Designing a minibinder against an Hpt domain-containing protein

The target is an Hpt domain-containing protein from a Chitinophagaceae bacterium.

Target sequence: MSEDLIDYSFLEELSGGAPQYKYDILGIFLDTMNEGLHNLANHITSDDFEAIEKQAHALKSPSGIVKVKGMHEIFQKIEHLGRERTGKEEIMQLFAEVQSTYQAAKPILEEERAKNEKLLDKEE

Starting binder sequence: MSLKEMERAARKINRRAEKIYFRKWLKENPGGPEDPEAREELLDTFKIFRKAGKKIRKSFRKLAQ

Computed backbone of the complex, before any changes:
């Protein structure tokens, strides 16, 4: 069994087990990450350190709610480097790591979201 | 349960999530609200909870029609 990539315990605590709340939080997380990682890649290519900082900052909060291993810490490091306007090579390495992590997590999160959608149908 | 009761229940869930998150946030951020970076992260997180709560209430209004 691989190491747990996603720790759902905090989301479970926050939601009190409520499927609709989990469904919507997971949806917001997925939408934010899909759009945000795309934008972050463009900012890195453009050497726009201010935009790198702002985008990485925006990705920290959802990562603090939906605990995908390492993502919050990586965004924090990218944010710091963007704020200091330095370390593009390190930013690129960190971005490659977080992109790989998210791509592995994405189908698992989508399945979890679908499970909560089924529970909503039964709660009718 | 009436639409008003359903909306009230959704708001209660959202406030519960904010309370739980705030307690954890205080433990992780000893400076609390006086640390500007930590404060910004707290408020950004609350926006996510409120966005989810808004989606739930919108769904309830649609079901009540």
């Amino acid at each position: 069994m691989s190491e747990d990539l996603i720790d759902y315990s905090f989301l479970e605590e926050l939601s009190g087990g409520a499927p609709q709340y989990k469904y919507d939080i997971l949806g917001i997380f997925l939408d934010t990450m899909n759009e945000g990682l795309h934008n972050l890649a463009n900012h890195i290519t453009s050497d726009d350190f201010e935009a790198i900082e702002k985008q990485a900052h925006a990705l920290k909060s959802p990562s603090g709610i939906v605990k995908v291993k390492g993502m919050h810490e990586i965004f924090q490091k990218i944010e710091h480097l963007g704020r200091e306007r330095t370390g593009k090579e390190e930013i690129m390495q960190l971005f490659a790591e977080v992109q790989s992590t998210y791509q592995a997590a994405k189908p698992i999160l989508e399945e979890e979201r679908a499970k909560n959608e089924k529970l909503l149908d039964k709660e009718e | 349960m009436s639409l008003k009761e359903m909306e009230r229940a959704a708001r209660k869930i959202n406030r519960r999530a904010e309370k739980i998150y705030f307690r954890k946030w205080l433990k992780e951020n000893p400076g609390g609200p006086e640390d500007p970076e930590a404060r910004e992260e707290l408020l950004d997180t609350f926006k996510i909870f409120r966005k989810a709560g808004k989606k739930i209430r919108k769904s309830f209004r649609k079901l009540a029609q």

Every structure and every effect on binding here is a computer prediction rather than a measurement.

1. If I20T were the only difference from the starting binder, our first incumbent, would predicted binding remain the same? Yes, about the same, so the incumbent stays. I20, on the binder's first helix, rests against the target's E13 and L14, and threonine keeps both contacts, while binder R16 gains one with target G16. A smaller, more polar side chain seems able to cover this spot.

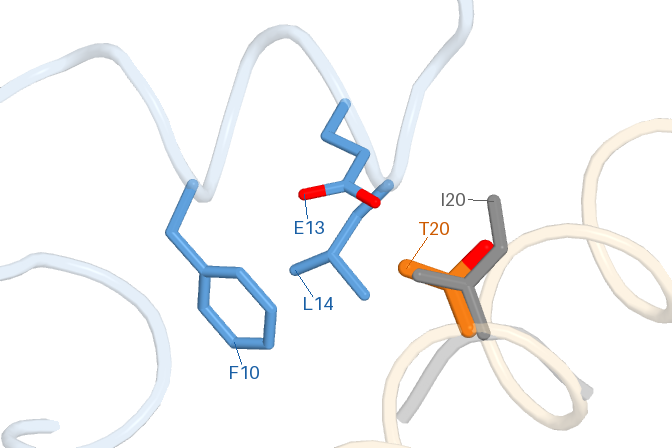
I20T beside target F10, E13 and L14, with the old side chain in gray, the new one in orange and target residues in blue. These views use one predicted model apiece and draw its polar contacts as dashes; the description keeps to bonds found in a majority of the models.

2. Would K24E hurt how this binder is expected to stick to the target? No, it likely has no real effect, and it is not kept. Both side chains reach from the first helix to the target's F10. Glutamate removes a positive charge from beside target K67, and binder R23 gains a salt bridge to target E13, yet these apparently favorable changes bring no clear benefit.

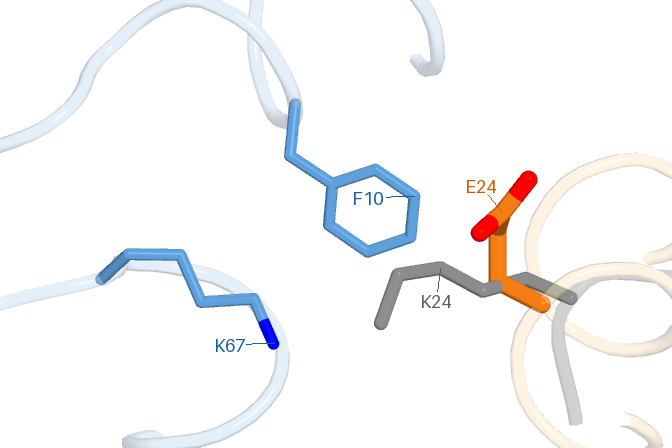
K24E with target F10 and K67.

3. Might D44Q make this a weaker binder in the prediction? Not weaker, just about equivalent, so the incumbent stands. On the second helix, D44 hydrogen-bonds to the target's H57, whereas glutamine only grazes target S61. New contacts may make up for the loss: binder T45 hydrogen-bonds to S61, and binder E41 settles against H57, though it also sits near the like charge of target E79.

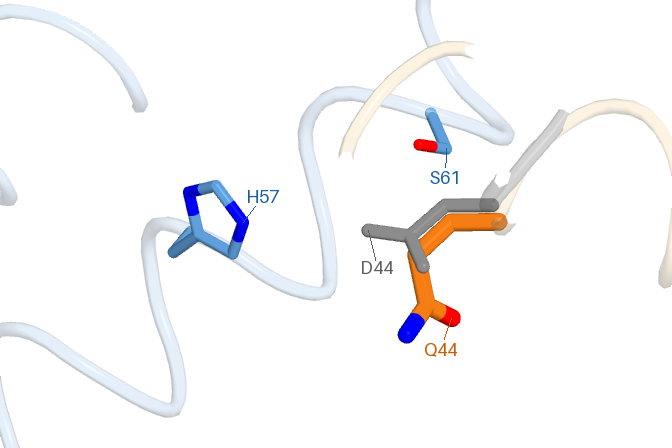
D44Q with target H57 and S61.

4. How should the E41K mutant rank against the incumbent in predicted binding? Far below it. E41, on the second helix, only brushes the target's K60, S61 and H72, and lysine keeps just the light touch on S61. So little packing is at stake that charge is the likelier cause: an acid that complements target K60 gives way to a base that would repel it.

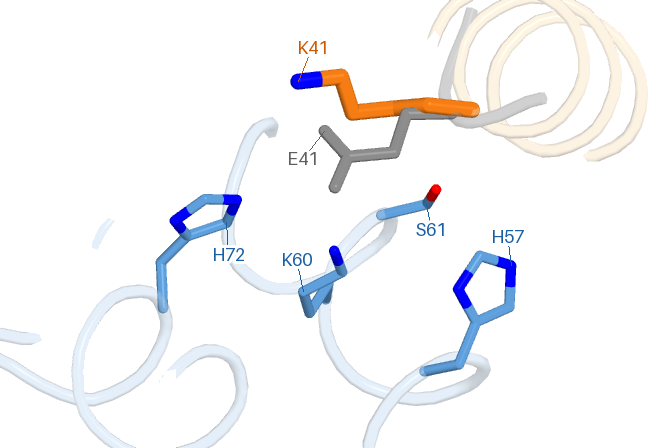
E41K with target H57, K60, S61 and H72.

5. With A52S as the only change, would modelled binding stay the same? No, it would fall sharply. A52, on the second helix, nestles against the target's Y21 and I25, while serine keeps only I25. Binder N14 also loses its hydrogen bond to target Y21, and binder K55 its contact with target I28. A hydroxyl is probably a poor match for this largely nonpolar patch.

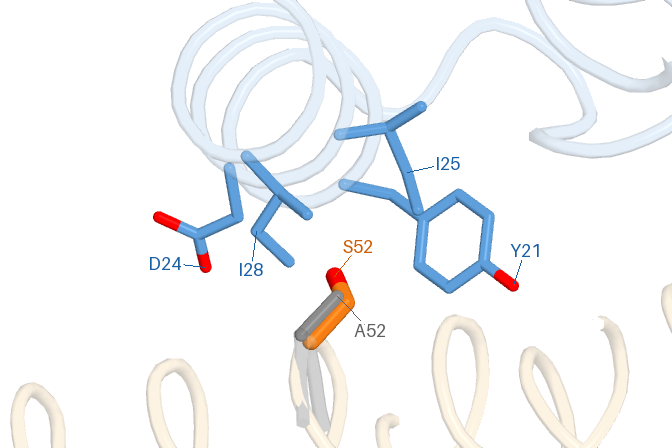
A52S among target Y21, D24, I25 and I28.

6. Would D44E hurt the binder's predicted hold on the target? No, it should make little difference, and aspartate stays. Like glutamine, glutamate gives up the hydrogen bond to the target's H57 and only skims S61, with the same new contacts for binder E41 and T45. Since the amide and the acid behave alike, negative charge appears to be optional here.

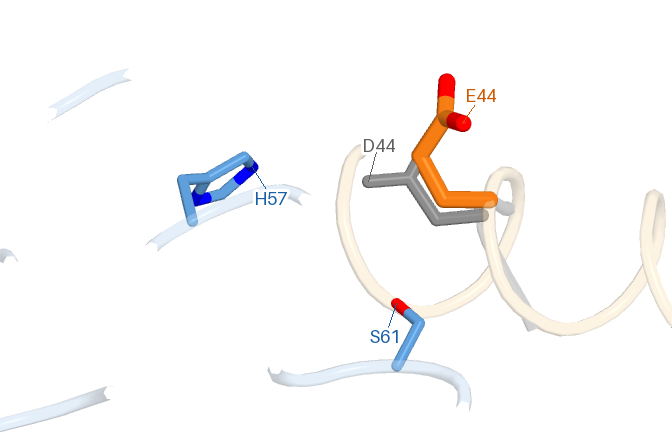
D44E with target H57 and S61.

7. Can you tell whether E41A makes for a weaker predicted binder? Yes, it comes out weaker. Alanine retains a faint contact with the target's S61 but no longer reaches K60 or H72. Removing the negative charge costs less than reversing it did, which supports the idea that glutamate contributes through attraction to target K60, even without close packing.

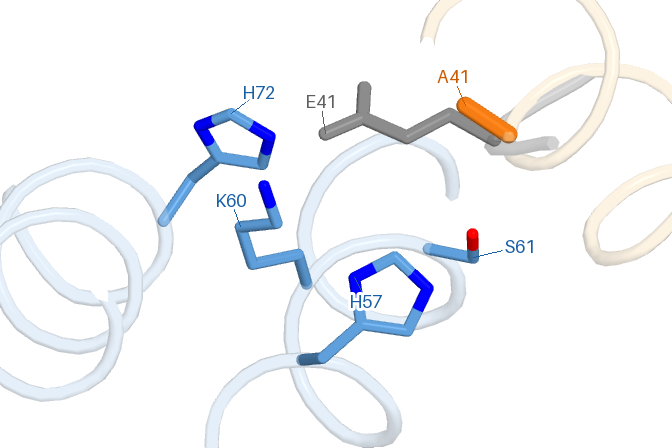
E41A with target H57, K60, S61 and H72.

8. Where should K24L rank against the incumbent in computed binding? Far below it. Lysine lies against the target's F10, and leucine might seem a natural partner for that ring, but the mutant cannot be placed reliably on the target. That leaves no new contacts to interpret. Since glutamate is tolerated, the position may need a polar tip on its side chain.

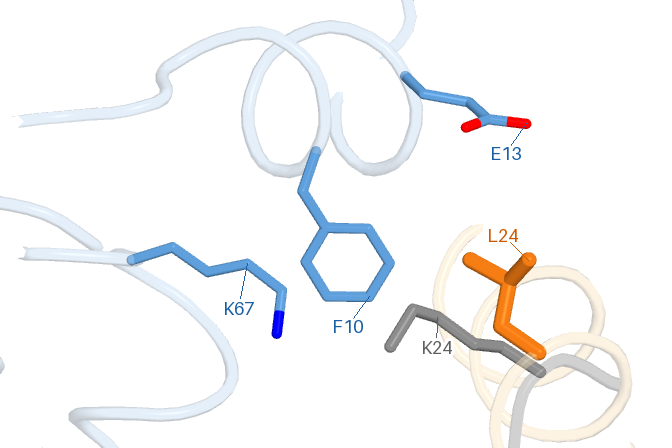
K24L with target F10, E13 and K67.

9. If F49Y alone were introduced, would predicted binding hold steady? No, it would drop steeply. F49 extends from the second helix onto the target's hydrophobic L14 and I65. With tyrosine there is no trustworthy model of the complex, so any explanation is tentative, but burying a hydroxyl among such side chains is usually costly.

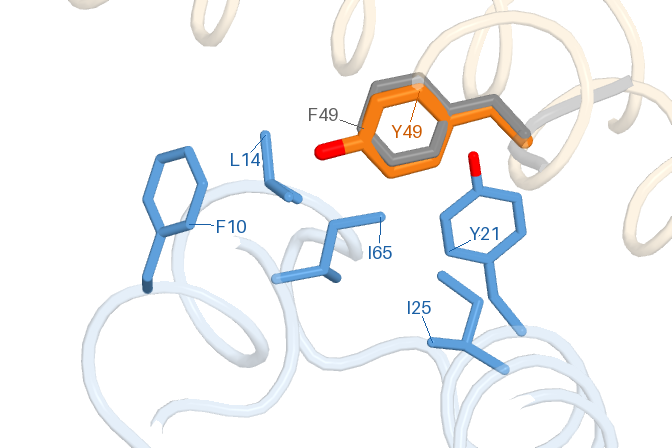
F49Y among target F10, L14, Y21, I25 and I65.

10. Would K24R hurt how the binder sticks in the model? No, it should actually help, and this mutant becomes the incumbent. Arginine lies against the target's F10 as lysine did, so the contacts alone do not explain the gain. Relief from target K67 is an unlikely cause, since glutamate offered that too. Perhaps the flat guanidinium group suits the aromatic ring while keeping the polarity that leucine lacks.

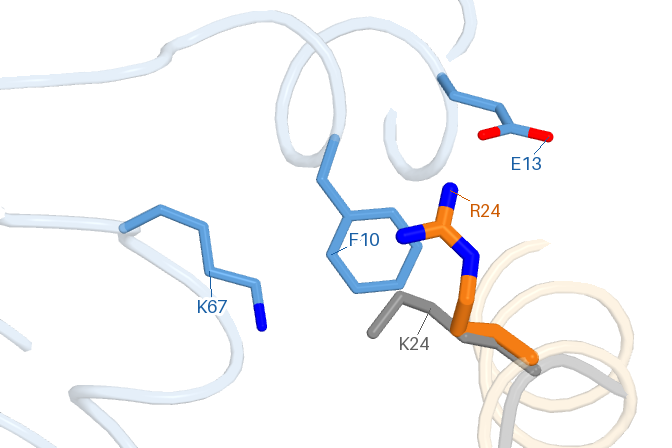
K24R with target F10, E13 and K67.

11. Does adding D44H make the new incumbent a weaker binder in the prediction? Yes, a weaker one. Histidine trades the hydrogen bond to the target's H57 for packing against A58 and S61 and a hydrogen bond to S61. Meanwhile binder E37 loses its hydrogen bond to target H80, and binder E41 its hydrogen bond and packing with target H72. Glutamine and glutamate gave up H57 harmlessly, so the trouble may be that the ring unsettles its neighbors.

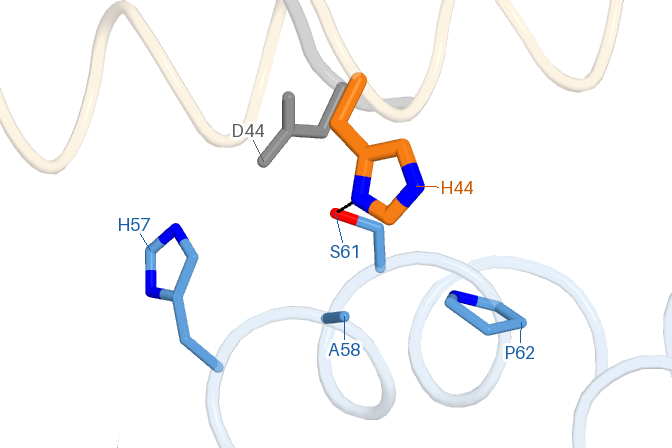
D44H with target H57, A58, S61 and P62.

12. How should F60L be ranked against the incumbent in expected binding? About level with it, so the mutation is left behind. F60, toward the end of the binder's second helix, makes only glancing contact with the target's Q20, and leucine makes no lasting contact at all. This position seems too peripheral for the swap to matter.

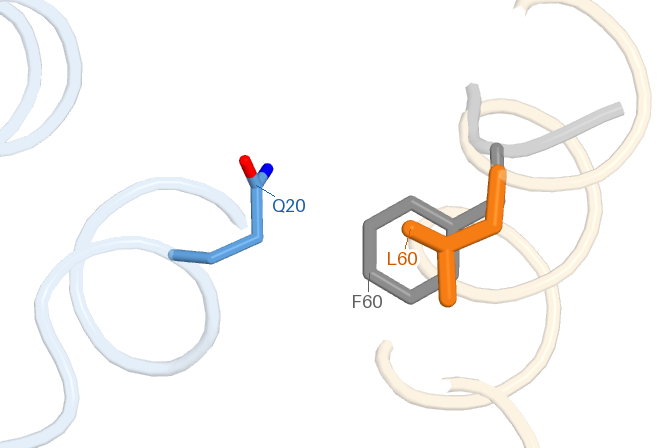
F60L with target Q20.

13. If E37I were the only difference from the incumbent, would computed binding be unchanged? No, it would decrease. E37, on the second helix, forms salt bridges with the target's K60 and R83 and a hydrogen bond with H80, all of which isoleucine forfeits. Binder E40 also loses its packing against target H57, and binder E41 its hold on target H72. The acid's partners apparently outweigh any repulsion from nearby target E79.

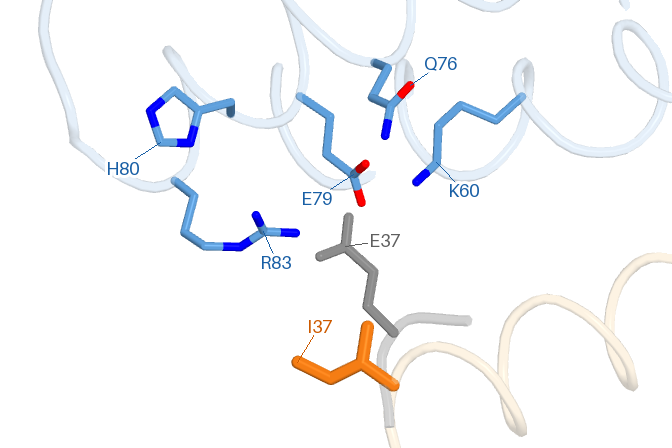
E37I with target K60, E79, H80 and R83.

14. Would A52N hurt the binder's modelled grip? Yes, it is predicted to hurt. Asparagine touches the target's D24, I25 and I28 and hydrogen-bonds to the I25 backbone, but loses alanine's contact with target Y21. Hydrogen bonds from binder N14 to target Y21 and from binder R16 to the target's L14 backbone also vanish. As with serine, a polar group here seems to disturb the fit, even as far away as the first helix.

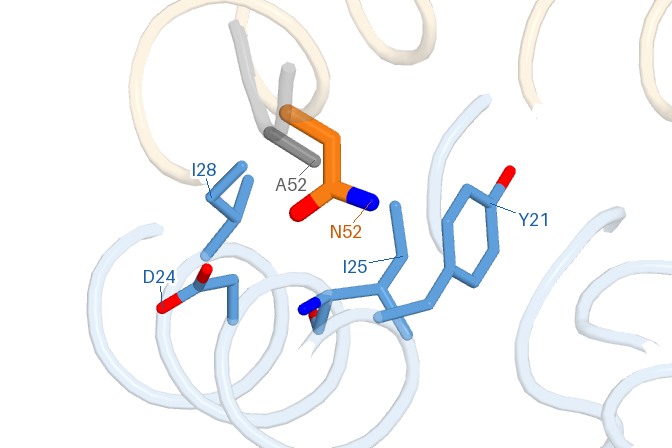
A52N among target Y21, D24, I25 and I28.

15. Might R16P give a weaker predicted binder? Yes, a much weaker one. R16 hydrogen-bonds to the backbone of the target's E13 and L14, while proline makes no consistent contact. Binder N14, E37 and K55 also lose contacts with target Y21, H80 and I28, respectively. Proline cannot donate hydrogen bonds and tends to kink helices, so it probably both removes an anchor and distorts the first helix.

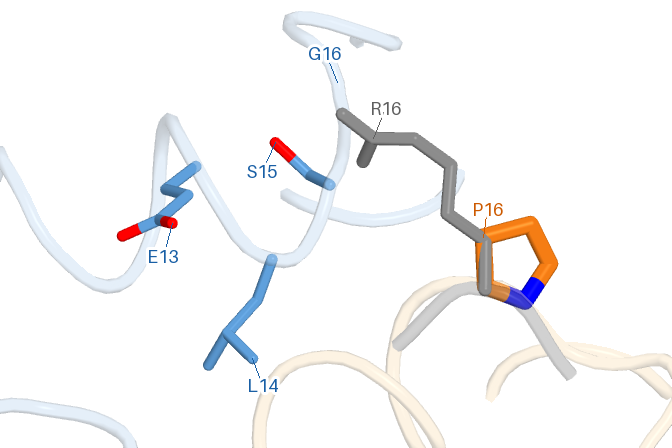
R16P with target E13, L14, S15 and G16.

16. Where does S59R rank against the incumbent in predicted binding? Above it, so S59R joins K24R in a new incumbent. Serine, late in the second helix, scarcely reaches the target's Q20. Arginine stretches to lie against target Y23 and L120 and forms a salt bridge with target D24. Binder F49 also gains contact with target Y21. The added reach and complementary charge seem to outweigh the loss of binder E37's hydrogen bond to target H80 and binder E41's packing against target H72.

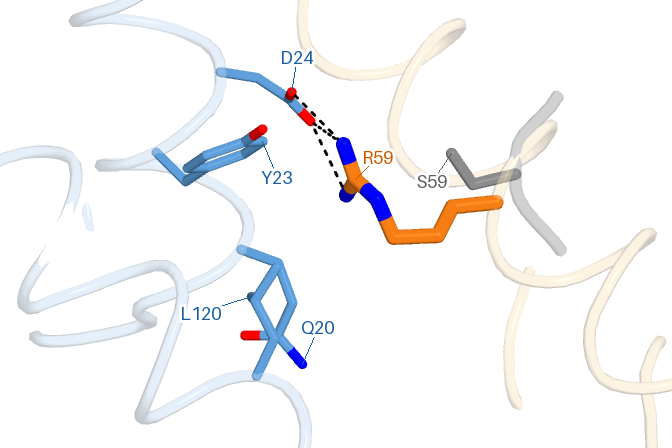
S59R with target Q20, Y23, D24 and L120.

17. With G53Y as the sole further change, would expected binding remain the same? Yes, roughly, and glycine stays. Neither residue makes lasting contact with the target from this second-helix position, which may be why the ring is tolerated. Shifts elsewhere appear to balance: binder I13 meets target A18 and binder R24 forms a salt bridge with target E13, while binder N14, E40 and E41 lose contacts with target Y21, H57 and K60, respectively. Losing the N14 hydrogen bond is therefore not always costly.

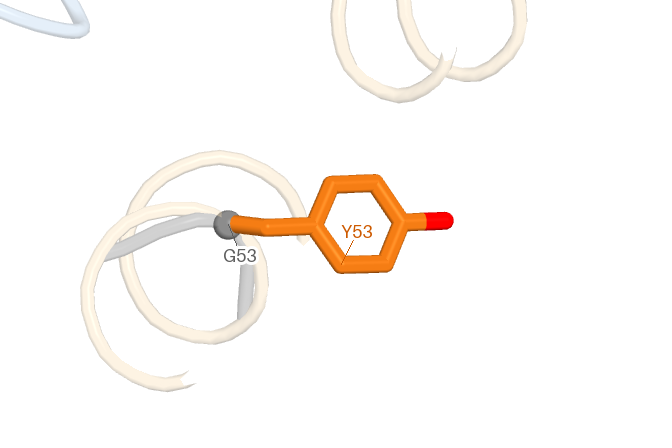
G53Y, with no target residue close enough to be drawn.

18. Would F49Y hurt predicted binding now that K24R and S59R are in place? Yes, it is expected to hurt badly, and phenylalanine stays. Tyrosine keeps the contacts with the target's L14 and Y21 but exchanges I65 for I25. Binder N14 gains packing against target Y21, while binder R16 loses its hydrogen bond to the target's L14 backbone. The hydroxyl plausibly pushes the ring out of its hydrophobic seat, which would fit the earlier result too.

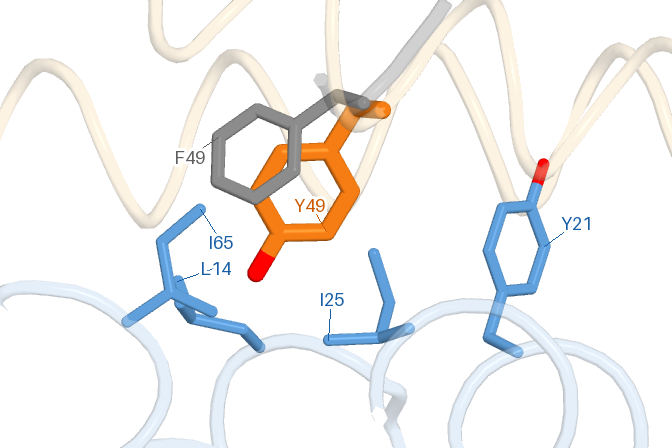
F49Y among target L14, Y21, I25 and I65.

The best design carries K24R and S59R. It is predicted to bind far better than the starting binder, and its interface is modelled with confidence.

Final binder sequence: MSLKEMERAARKINRRAEKIYFRRWLKENPGGPEDPEAREELLDTFKIFRKAGKKIRKRFRKLAQ

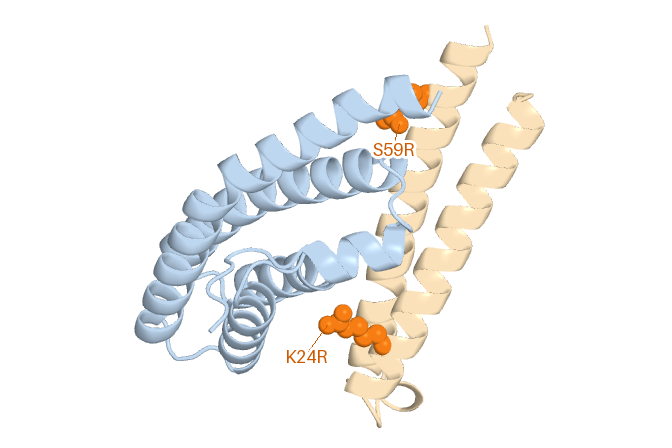
The whole final complex, with the target in pale blue, the binder in pale orange and the side chains changed by K24R and S59R as orange spheres.

What, then, does this target want from a binder? The predictions favor two helices covering a hydrophobic surface formed by the target's L14, Y21, I25 and I65. Binder I13, A17, I20, I48, F49, A52 and I56 supply much of that cover. Among the residues tried, phenylalanine suits position 49 and alanine suits 52, while 20 also accepts threonine.

Around this center, the predictions favor charged side chains on the binder: R16 to hydrogen-bond to the target backbone, glutamates at 37 and 41 to face target R83 and K60, arginine at 24 against target F10, and arginine at 59 to reach target Y23, D24 and L120. The swaps tried at binder positions 53 and 60 matter little, and 44 accepts aspartate, glutamate or glutamine. The changes to avoid are polar groups at 49 or 52, loss of the acid at 37 or 41 (above all, lysine at 41), histidine at 44, leucine at 24 and proline at 16.